# A nanobody against a rubredoxin, edit by edit

The target is a rubredoxin from Hyphomicrobiales, a member of a family of small proteins that typically hold an iron atom among cysteines.

Target sequence: MLLVTDTRRGLLALLAAALGVVALRRQARADEPSRDCPTRDCGWVYDPAIGDPDHGVPPGVAFADLPDDWACPNCGRIKDLW

The site is made of loops: T39 to C42, D69 to A71, N74 to I78, and L81. It mixes the charges of R40, D41, D69 and R77 with the nonpolar surfaces of C75, I78 and L81, while G76 leaves its backbone exposed. The binder is a 120-residue nanobody, numbered sequentially along the chain and not by an antibody scheme.

Starting design: QVQLVESGGGLVQAGGSLRLSCAASGSIIRILQAGWYRQAPGKQREVVATSDHRDIPTYADSVKGRFTISRDNDKNTVDLQMNNLKPEDTADYYCRALILEGNGDVDIYWGQGTQVTVSS

The two are predicted to dock like this:
């Protein structure tokens, strides 16, 4: 009755395409450019697609939306001096 | 120009205490973050303790409960009180600070280091 193999392959392809579209939409919101820490010899990069999860900043947070007391996790440079 | 100078290192018996001090001099508006790092022979430099821009300390697991970082923002000093020292604490200890300078620059500075030797 149901040739589940062919239907599953078609359904899996559709799910993969839908997941790809969702990934592109999330990347578009997190498509804001990465910001290099301005401190010489620091080298840390804030990438909105990654966030700073160890310090409570999930993926998808633009630099401007970082908490006011946020600082570079590598060197400690405060947000206001970026 | 800014300089960091460490003092207080030396030879101490296991279980003893030492207090390291780091004095920053020069045209300094603010120390934004400061910390102590250490490097034993043949090992990578590792963080021991830091004090962030809110004066909140963070410690390496190996020193929690034994070491205390403190700073005096009026004197531009950063101290490390080391209690219950162990032979594995033997290392060169370095002060590091992120400093907002009088000309508006923000740079990382390191001291020259002070040796701590803990004998058993």
């Amino acid at each position: 009755m149901l040739l589940v193999t062919d239907t599953r392959r078609g359904l899996l392809a559709l799910l993969a395409a839908a997941l790809g579209v969702v990934a592109l939409r999330r990347q578009a919101r997190a498509d804001e450019p990465s910001r290099d820490c301005p401190t010489r010899d620091c080298g840390w990069v804030y990438d909105p697609a990654i966030g700073d999860p160890d310090h409570g900043v999930p993926p998808g947070v633009a630099f401007a939306d970082l908490p006011d007391d946020w600082a570079c996790p590598n060197c400690g440079r405060i947000k206001d001096l970026w | 120009q800014v300089q960091l100078v460490e003092s207080g290192g030396g030879l101490v018996q296991a279980g003893g205490s030492l207090r390291l001090s780091c004095a920053a001099s020069g045209s300094i508006i603010r120390i934004l973050q400061a910390g102590w790092y250490r490097q034993a022979p043949g090992k990578q430099r590792e963080v021991v303790a830091t004090s962030d821009h809110r004066d909140i300390p963070t410690y390496a697991d190996s020193v929690k409960g034994r070491f205390t970082i403190s700073r005096d923002n009026d004197k531009n000093t950063v101290d490390l009180q080391m209690n219950n020292l162990k032979p594995e604490d033997t290392a060169d200890y370095y002060c590091r600070a992120l400093i907002l300078e009088g000309n508006g620059d923000v740079d990382i500075y390191w001291g020259q280091g002070t040796q701590v030797t803990v004998s058993s």

In CDR1, the nanobody's L32 rests on the target's L81, and Q33 on G76. In CDR2, H53 hydrogen bonds to the backbone of D69 and leans on I78, while R54 forms a salt bridge with D69. In CDR3, L98 covers C75, G76 and R77, V106 meets R77, D107 pairs with R40, and I108 lies against T39 and C75. Edited positions are always the nanobody's, and each step is made on the best design so far and compared with it.

All structures and outcomes here are computed, so experiments might tell a different story.

## Step 1: Positions 33, 98 and 105

The edits are Q to K at position 33, L to N at position 98 and D to E at position 105, and computed binding goes down sharply. The nanobody can no longer be placed on the target with confidence. Position 105 had no stable partner, but the other edits put a charge beside the target's G76 and a polar amide where leucine covered C75 to R77. Either could be costly, and this step cannot separate them.

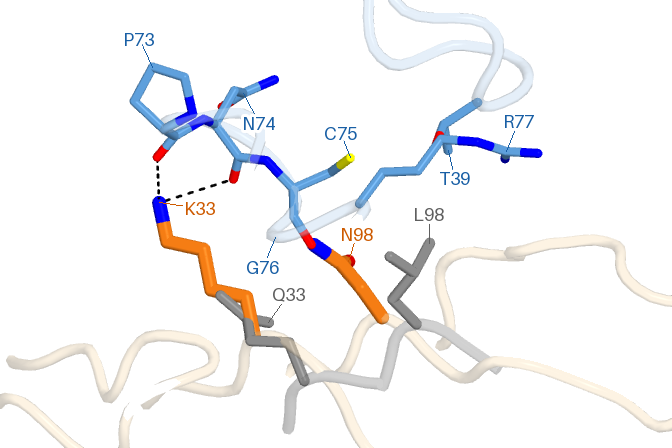
L to N at position 98 and Q to K at position 33 near the target's C75, G76 and R77, with old side chains gray, new ones orange and target residues blue. These views use one predicted model apiece and draw its polar contacts as dashes; a bond that most other predictions lack is treated as absent in the text.

## Step 2: Position 33

Q to L at position 33 makes a better predicted binder. Glutamine met only the target's G76, whereas leucine covers C75 as well, and the neighboring L32 trades L81 for I78. A nonpolar side chain probably suits this flat patch because it buries surface without needing hydrogen-bond partners. The edit is carried forward.

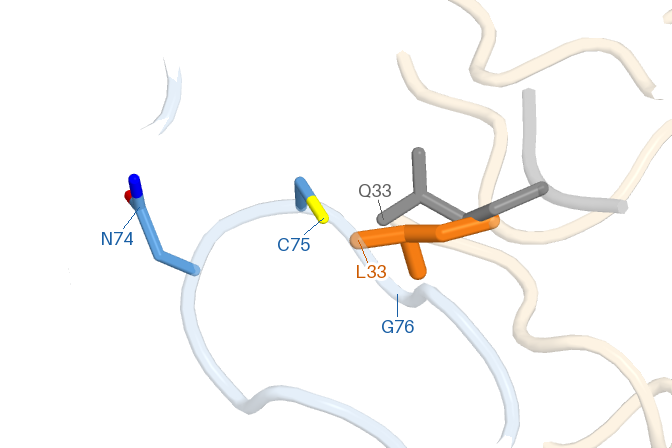
Q to L at position 33, beside the target's N74, C75 and G76.

## Step 3: Positions 32, 96 and 108

Together, L to V at position 32, R to N at position 96 and I to V at position 108 are predicted to destabilize the complex severely. No reliable binding arrangement emerges. All three shorten a side chain: L32 reached the target's I78, R96 grazed N74 and C75, and I108 lay on T39 and C75. Lost reach is a plausible cause, though no single edit can be blamed.

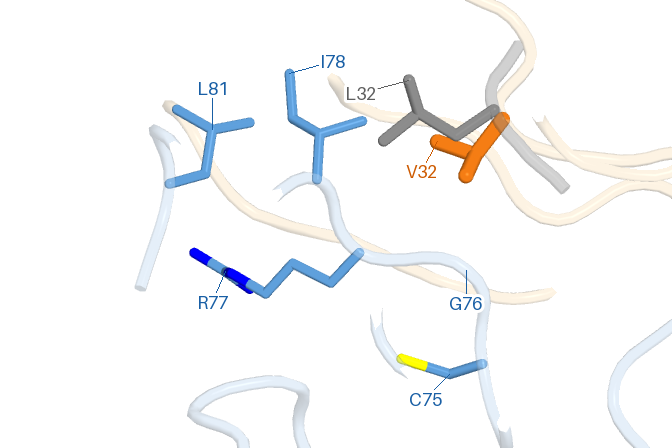
L to V at position 32, with the target's G76, I78 and L81.

## Step 4: Position 33

With L to V at position 33, computed binding falls a long way. Valine keeps the target's G76 but loses C75. Elsewhere, L32 comes off I78 and I108 off C75, which suggests that the shorter side chain loosens the fit well beyond its own position.

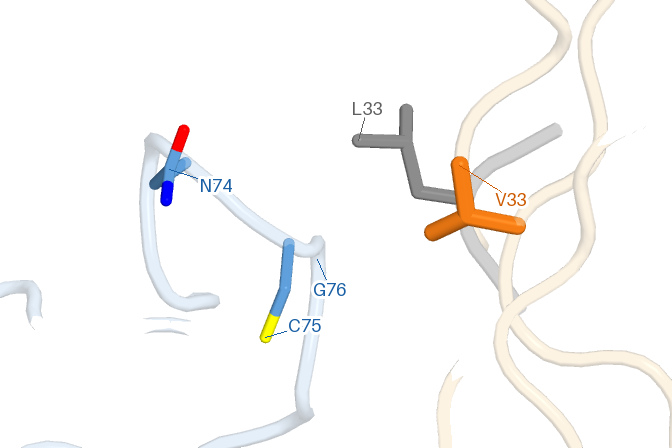
L to V at position 33, next to the target's C75 and G76.

## Step 5: Position 106

V to I at position 106 gives a much poorer predicted binder. Isoleucine keeps the contact with the target's R77 and adds L81, and I108 picks up C42, while L32 loses I78. The extra bulk may shift how the nanobody sits, but these contacts do not account for so large a drop.

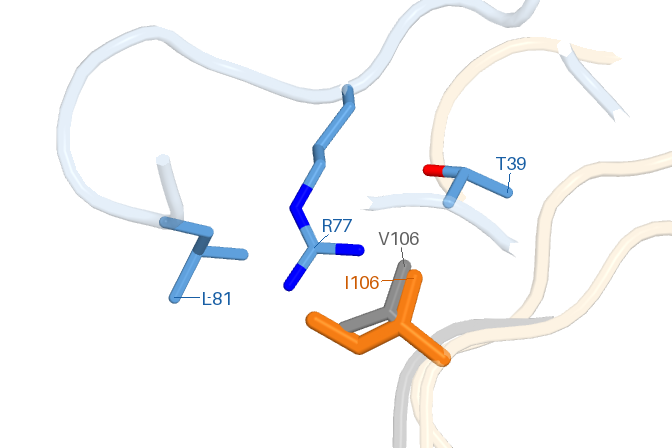
V to I at position 106, with the target's T39, R77 and L81.

## Step 6: Positions 32, 107 and 108

This step combines L to F at position 32, D to E at position 107 and I to A at position 108, and computed binding goes down steeply. Phenylalanine adds the target's L81 to I78, and glutamate preserves the salt bridge with R40. Alanine, however, gives up C75 and only brushes T39. That is the most visible loss, although it is not tested alone.

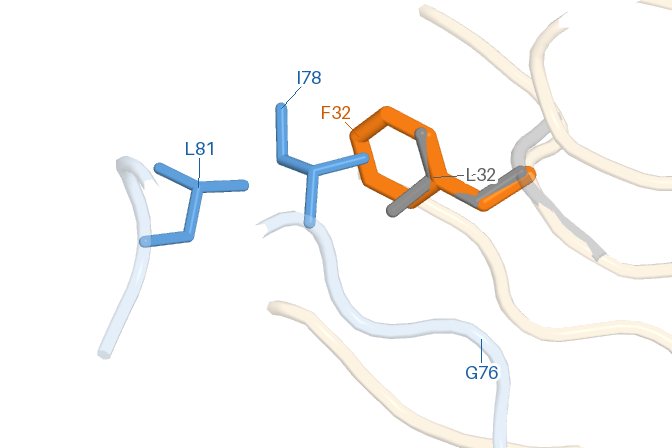
L to F at position 32, near the target's G76, I78 and L81.

## Step 7: Positions 96, 98 and 108

R to A at position 96, L to R at position 98 and I to M at position 108 yield a far poorer predicted binder. Its position on the target becomes uncertain. All three residues bordered the target's C75. Arginine at 98 would bring a positive charge close to R77, and methionine is more flexible than the isoleucine it replaces, but their separate effects are unknown.

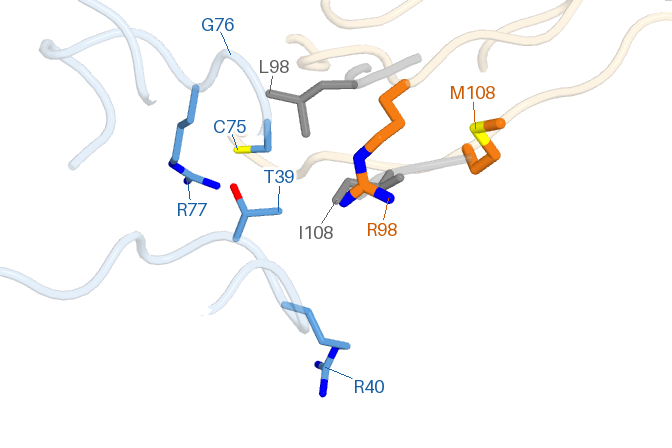
L to R at position 98 and I to M at position 108, around the target's T39, C75, G76 and R77.

## Step 8: Position 33

L to T at position 33 is predicted to destabilize the complex greatly. Leucine's cover of the target's C75 and G76 gives way to no dependable docking at all. Threonine is shaped like valine but carries a hydroxyl, so it probably adds unwelcome polarity to insufficient reach.

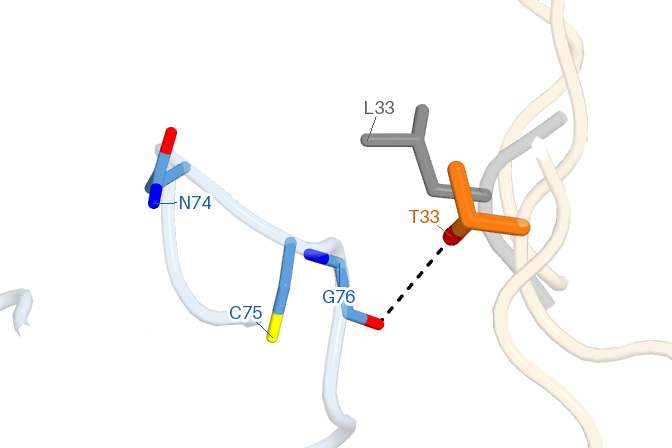
L to T at position 33, beside the target's N74, C75 and G76.

## Step 9: Position 32

Computed binding drops heavily with L to T at position 32. Leucine sat against the target's I78, and without it the model cannot settle on a complex. A short, polar side chain is likely a poor match for the hydrocarbon surface of I78 and L81.

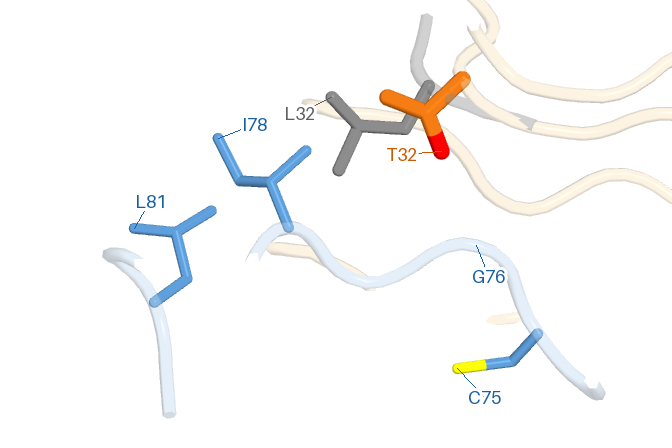
L to T at position 32, with the target's G76, I78 and L81.

## Step 10: Positions 33, 57 and 101

L to F at position 33, P to T at position 57 and E to D at position 101 make a poorer predicted binder. The ring still covers the target's C75 and G76, and I108 gains C42, but L32 loses I78. Positions 57 and 101 have no lasting contact before or after. Phenylalanine may be a little bulky here, though the other edits could act through loop shape.

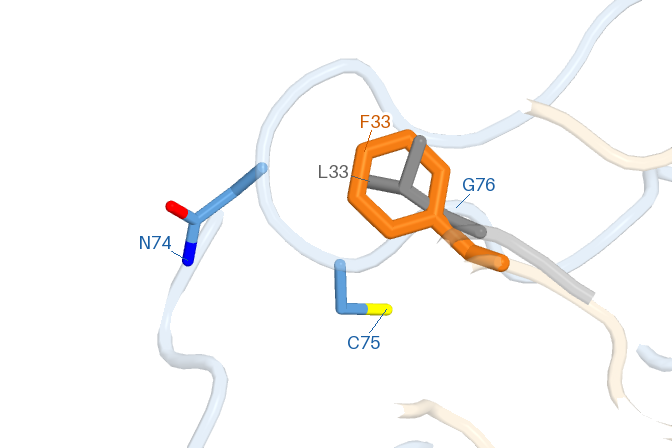
L to F at position 33, against the target's C75 and G76.

## Step 11: Position 53

After H to N at position 53, the nanobody is a much poorer predicted binder. Histidine both hydrogen bonded to the backbone of the target's D69 and lay against I78, and with asparagine no trustworthy placement remains. An amide can donate a hydrogen bond, but presumably lacks the ring's reach and packing surface.

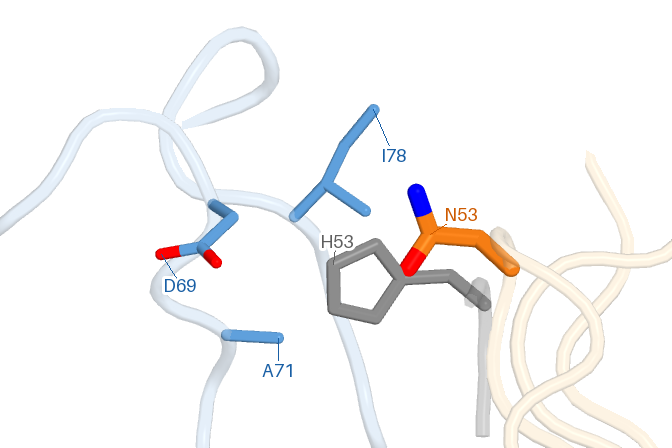
H to N at position 53, near the target's D69, A71 and I78.

## Step 12: Position 33

L to I at position 33 sends computed binding far down. Where leucine covered the target's C75 and G76, its isomer leaves the binding mode unresolved. Size and hydrophobicity are nearly unchanged, so shape is the likely issue: isoleucine, like valine and threonine, branches right next to the backbone.

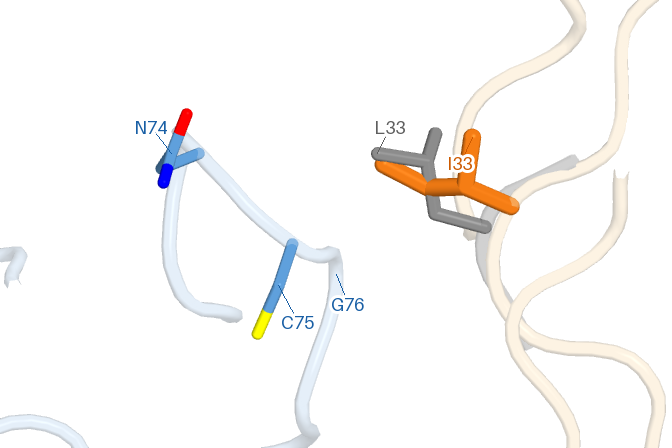
L to I at position 33, with the target's N74, C75 and G76.

## Step 13: Position 53

H to Y at position 53 is predicted to be strongly destabilizing. The complex becomes too uncertain to show contacts. Tyrosine keeps a ring, but is longer and puts its hydrogen-bonding group elsewhere. With both a smaller and a larger replacement faring badly, histidine seems to fit closely between the target's D69 backbone and I78.

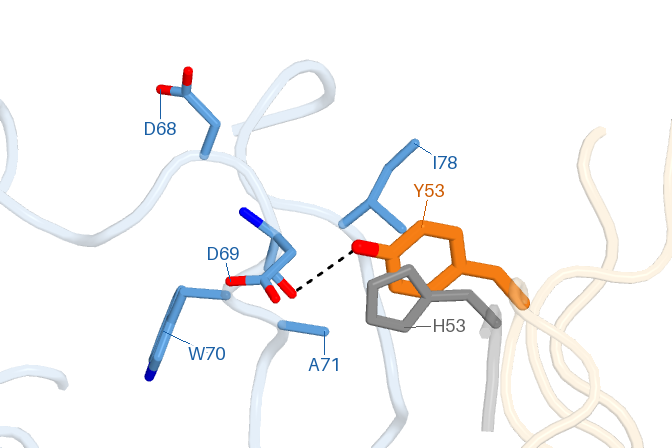
H to Y at position 53, among the target's D69, W70, A71 and I78.

## Step 14: Positions 33, 106 and 107

The combination of L to S at position 33, V to A at position 106 and D to T at position 107 lowers computed binding drastically. No convincing complex is found. The edits remove bulk from the target's C75, G76 and R77, along with the charge facing R40. Given the earlier results at position 33, serine might be enough to explain this.

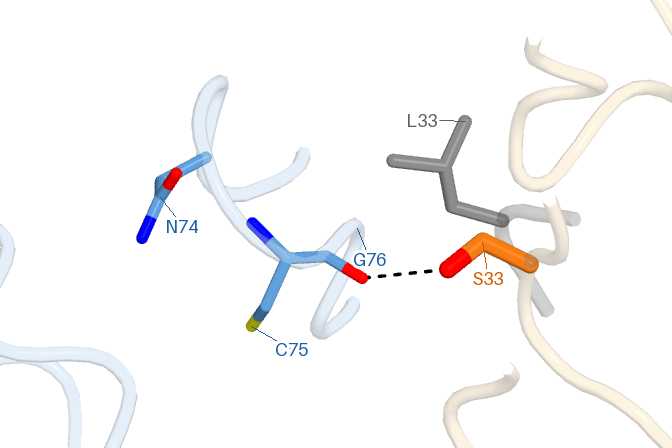
L to S at position 33, beside the target's C75 and G76.

## Step 15: Position 108

I to Y at position 108 produces a far poorer predicted binder. Isoleucine nestled against the target's T39 and C75, whereas the tyrosine variant has no well-defined placement. The long, rigid ring probably cannot fit where those loops meet.

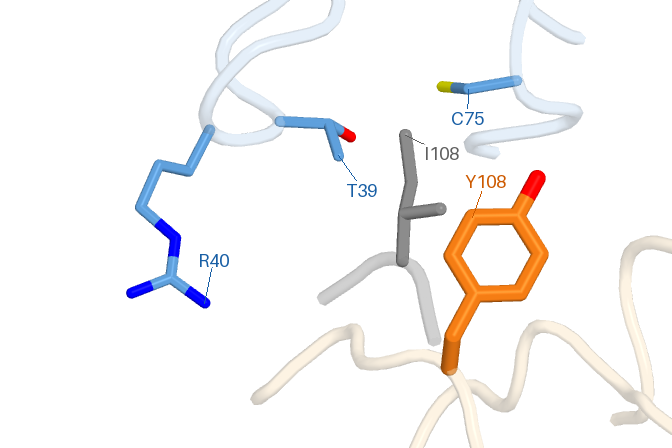
I to Y at position 108, near the target's T39, R40 and C75.

## Step 16: Positions 34, 105 and 106

A to V at position 34, D to E at position 105 and V to P at position 106 are together predicted to stabilize the complex. Glutamate, one carbon longer than aspartate, forms a new salt bridge with the target's R77. Proline stays against R77, adds L81 and may stiffen CDR3, while I108 gains C42. V34 has no regular contact with the target.

The L81 and C42 contacts also appeared in step 5, where computed binding fell, so the salt bridge is the more appealing explanation. Still, no edit is isolated, and all three are carried forward.

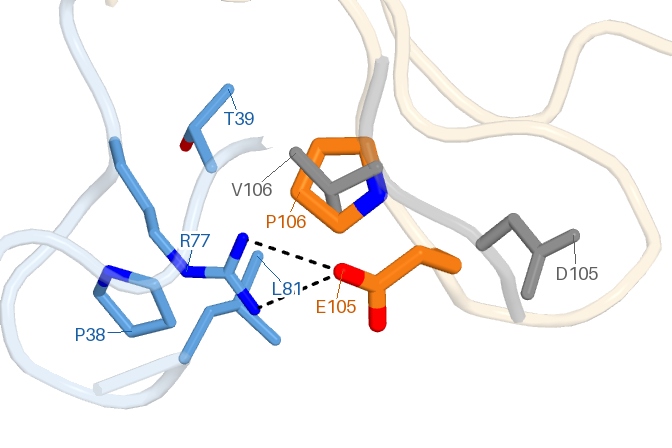
V to P at position 106 and D to E at position 105, with the target's T39, R77 and L81.

## Step 17: Positions 54, 96 and 107

With R to A at position 54, R to S at position 96 and D to S at position 107, computed binding goes down a great deal. The nanobody loses any clear seat on the target. R54 paired with the target's D69, R96 had come to hydrogen bond with the backbone of N74, and D107 paired with R40. The short replacements are unlikely to span those gaps, but the losses need not matter equally.

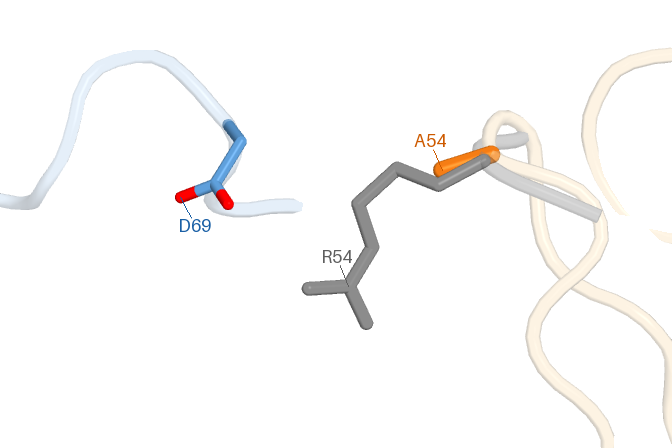
R to A at position 54, opposite the target's D69.

## Step 18: Position 107

D to F at position 107 leaves computed binding essentially unchanged. The salt bridge with the target's R40 disappears, and phenylalanine finds no consistent partner. That ion pair seems to contribute little, perhaps because water competes for it, which points toward the arginines as the costlier losses in step 17. The best design so far keeps D107.

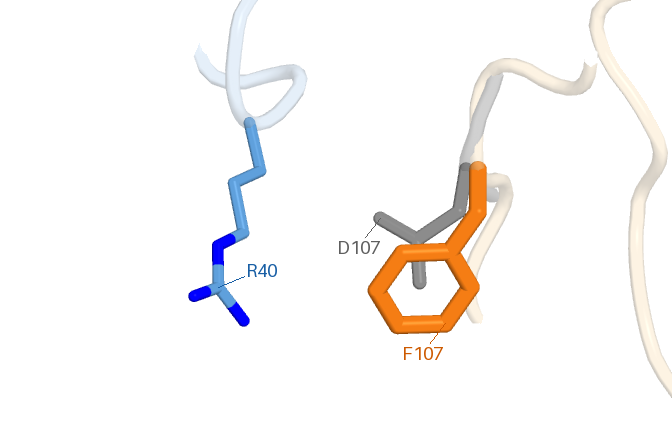
D to F at position 107, opposite the target's R40.

## Step 19: Position 32

Computed binding goes up with L to F at position 32. In the best design so far, leucine only skimmed the target's G76, I78 and L81. The larger ring sits properly against I78 and L81, while P106 gives up L81, so phenylalanine appears to fill a loosely occupied nonpolar patch. The same edit was part of the decline in step 6, but with other edits and on an earlier design. Here it is kept.

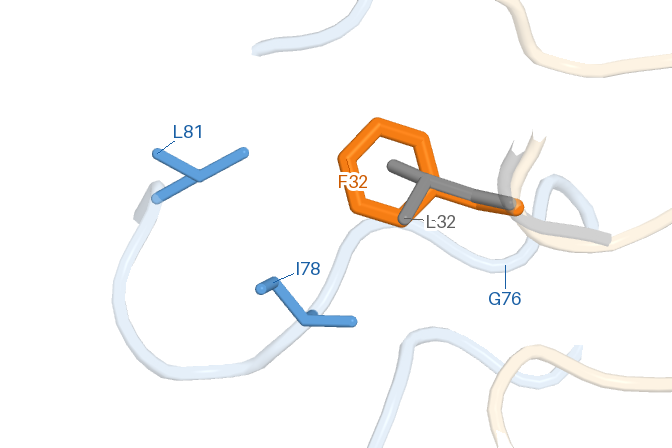
L to F at position 32, with the target's G76, I78 and L81.

## The resulting design

The best design overall comes from step 19. It differs from the start by F32, L33, V34, E105 and P106, and is a far better predicted binder with a confidently modelled interface.

Final design: QVQLVESGGGLVQAGGSLRLSCAASGSIIRIFLVGWYRQAPGKQREVVATSDHRDIPTYADSVKGRFTISRDNDKNTVDLQMNNLKPEDTADYYCRALILEGNGEPDIYWGQGTQVTVSS

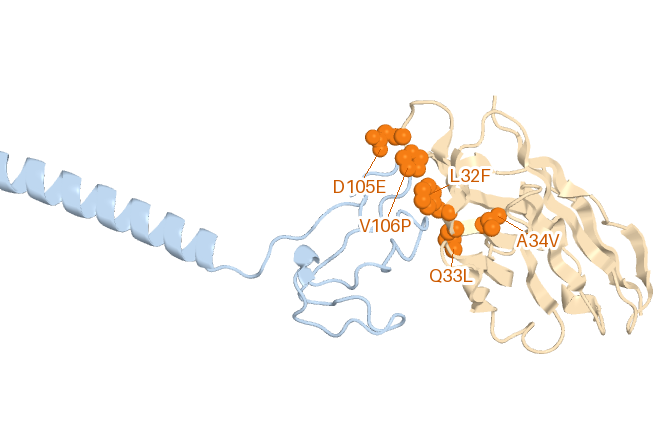
The whole final complex, with the target pale blue, the binder pale orange and side chains that differ from the start as orange spheres.

## What this target wants

The predictions favor nonpolar cover, of the right shape, over the target's C75 to I78 and L81. At binder position 33 that means leucine, and at position 32 a large hydrophobic side chain such as phenylalanine. L98 and I108 complete the cover, with I108 also reaching T39 and C42, although L98 was only changed alongside other residues.

Around this core, the predictions favor histidine at 53, between the D69 backbone and I78. They support keeping R54 for D69 and R96 for the N74 backbone, and placing E105 and P106 against R77 with V34 in CDR1, but this evidence comes from grouped edits. The salt bridge from D107 to R40 appears dispensable.

The choices to avoid are short, polar or beta-branched side chains at 33, threonine at 32, asparagine or tyrosine at 53, isoleucine at 106 and tyrosine at 108. On these loops, even a swap between isomers can carry a large predicted cost.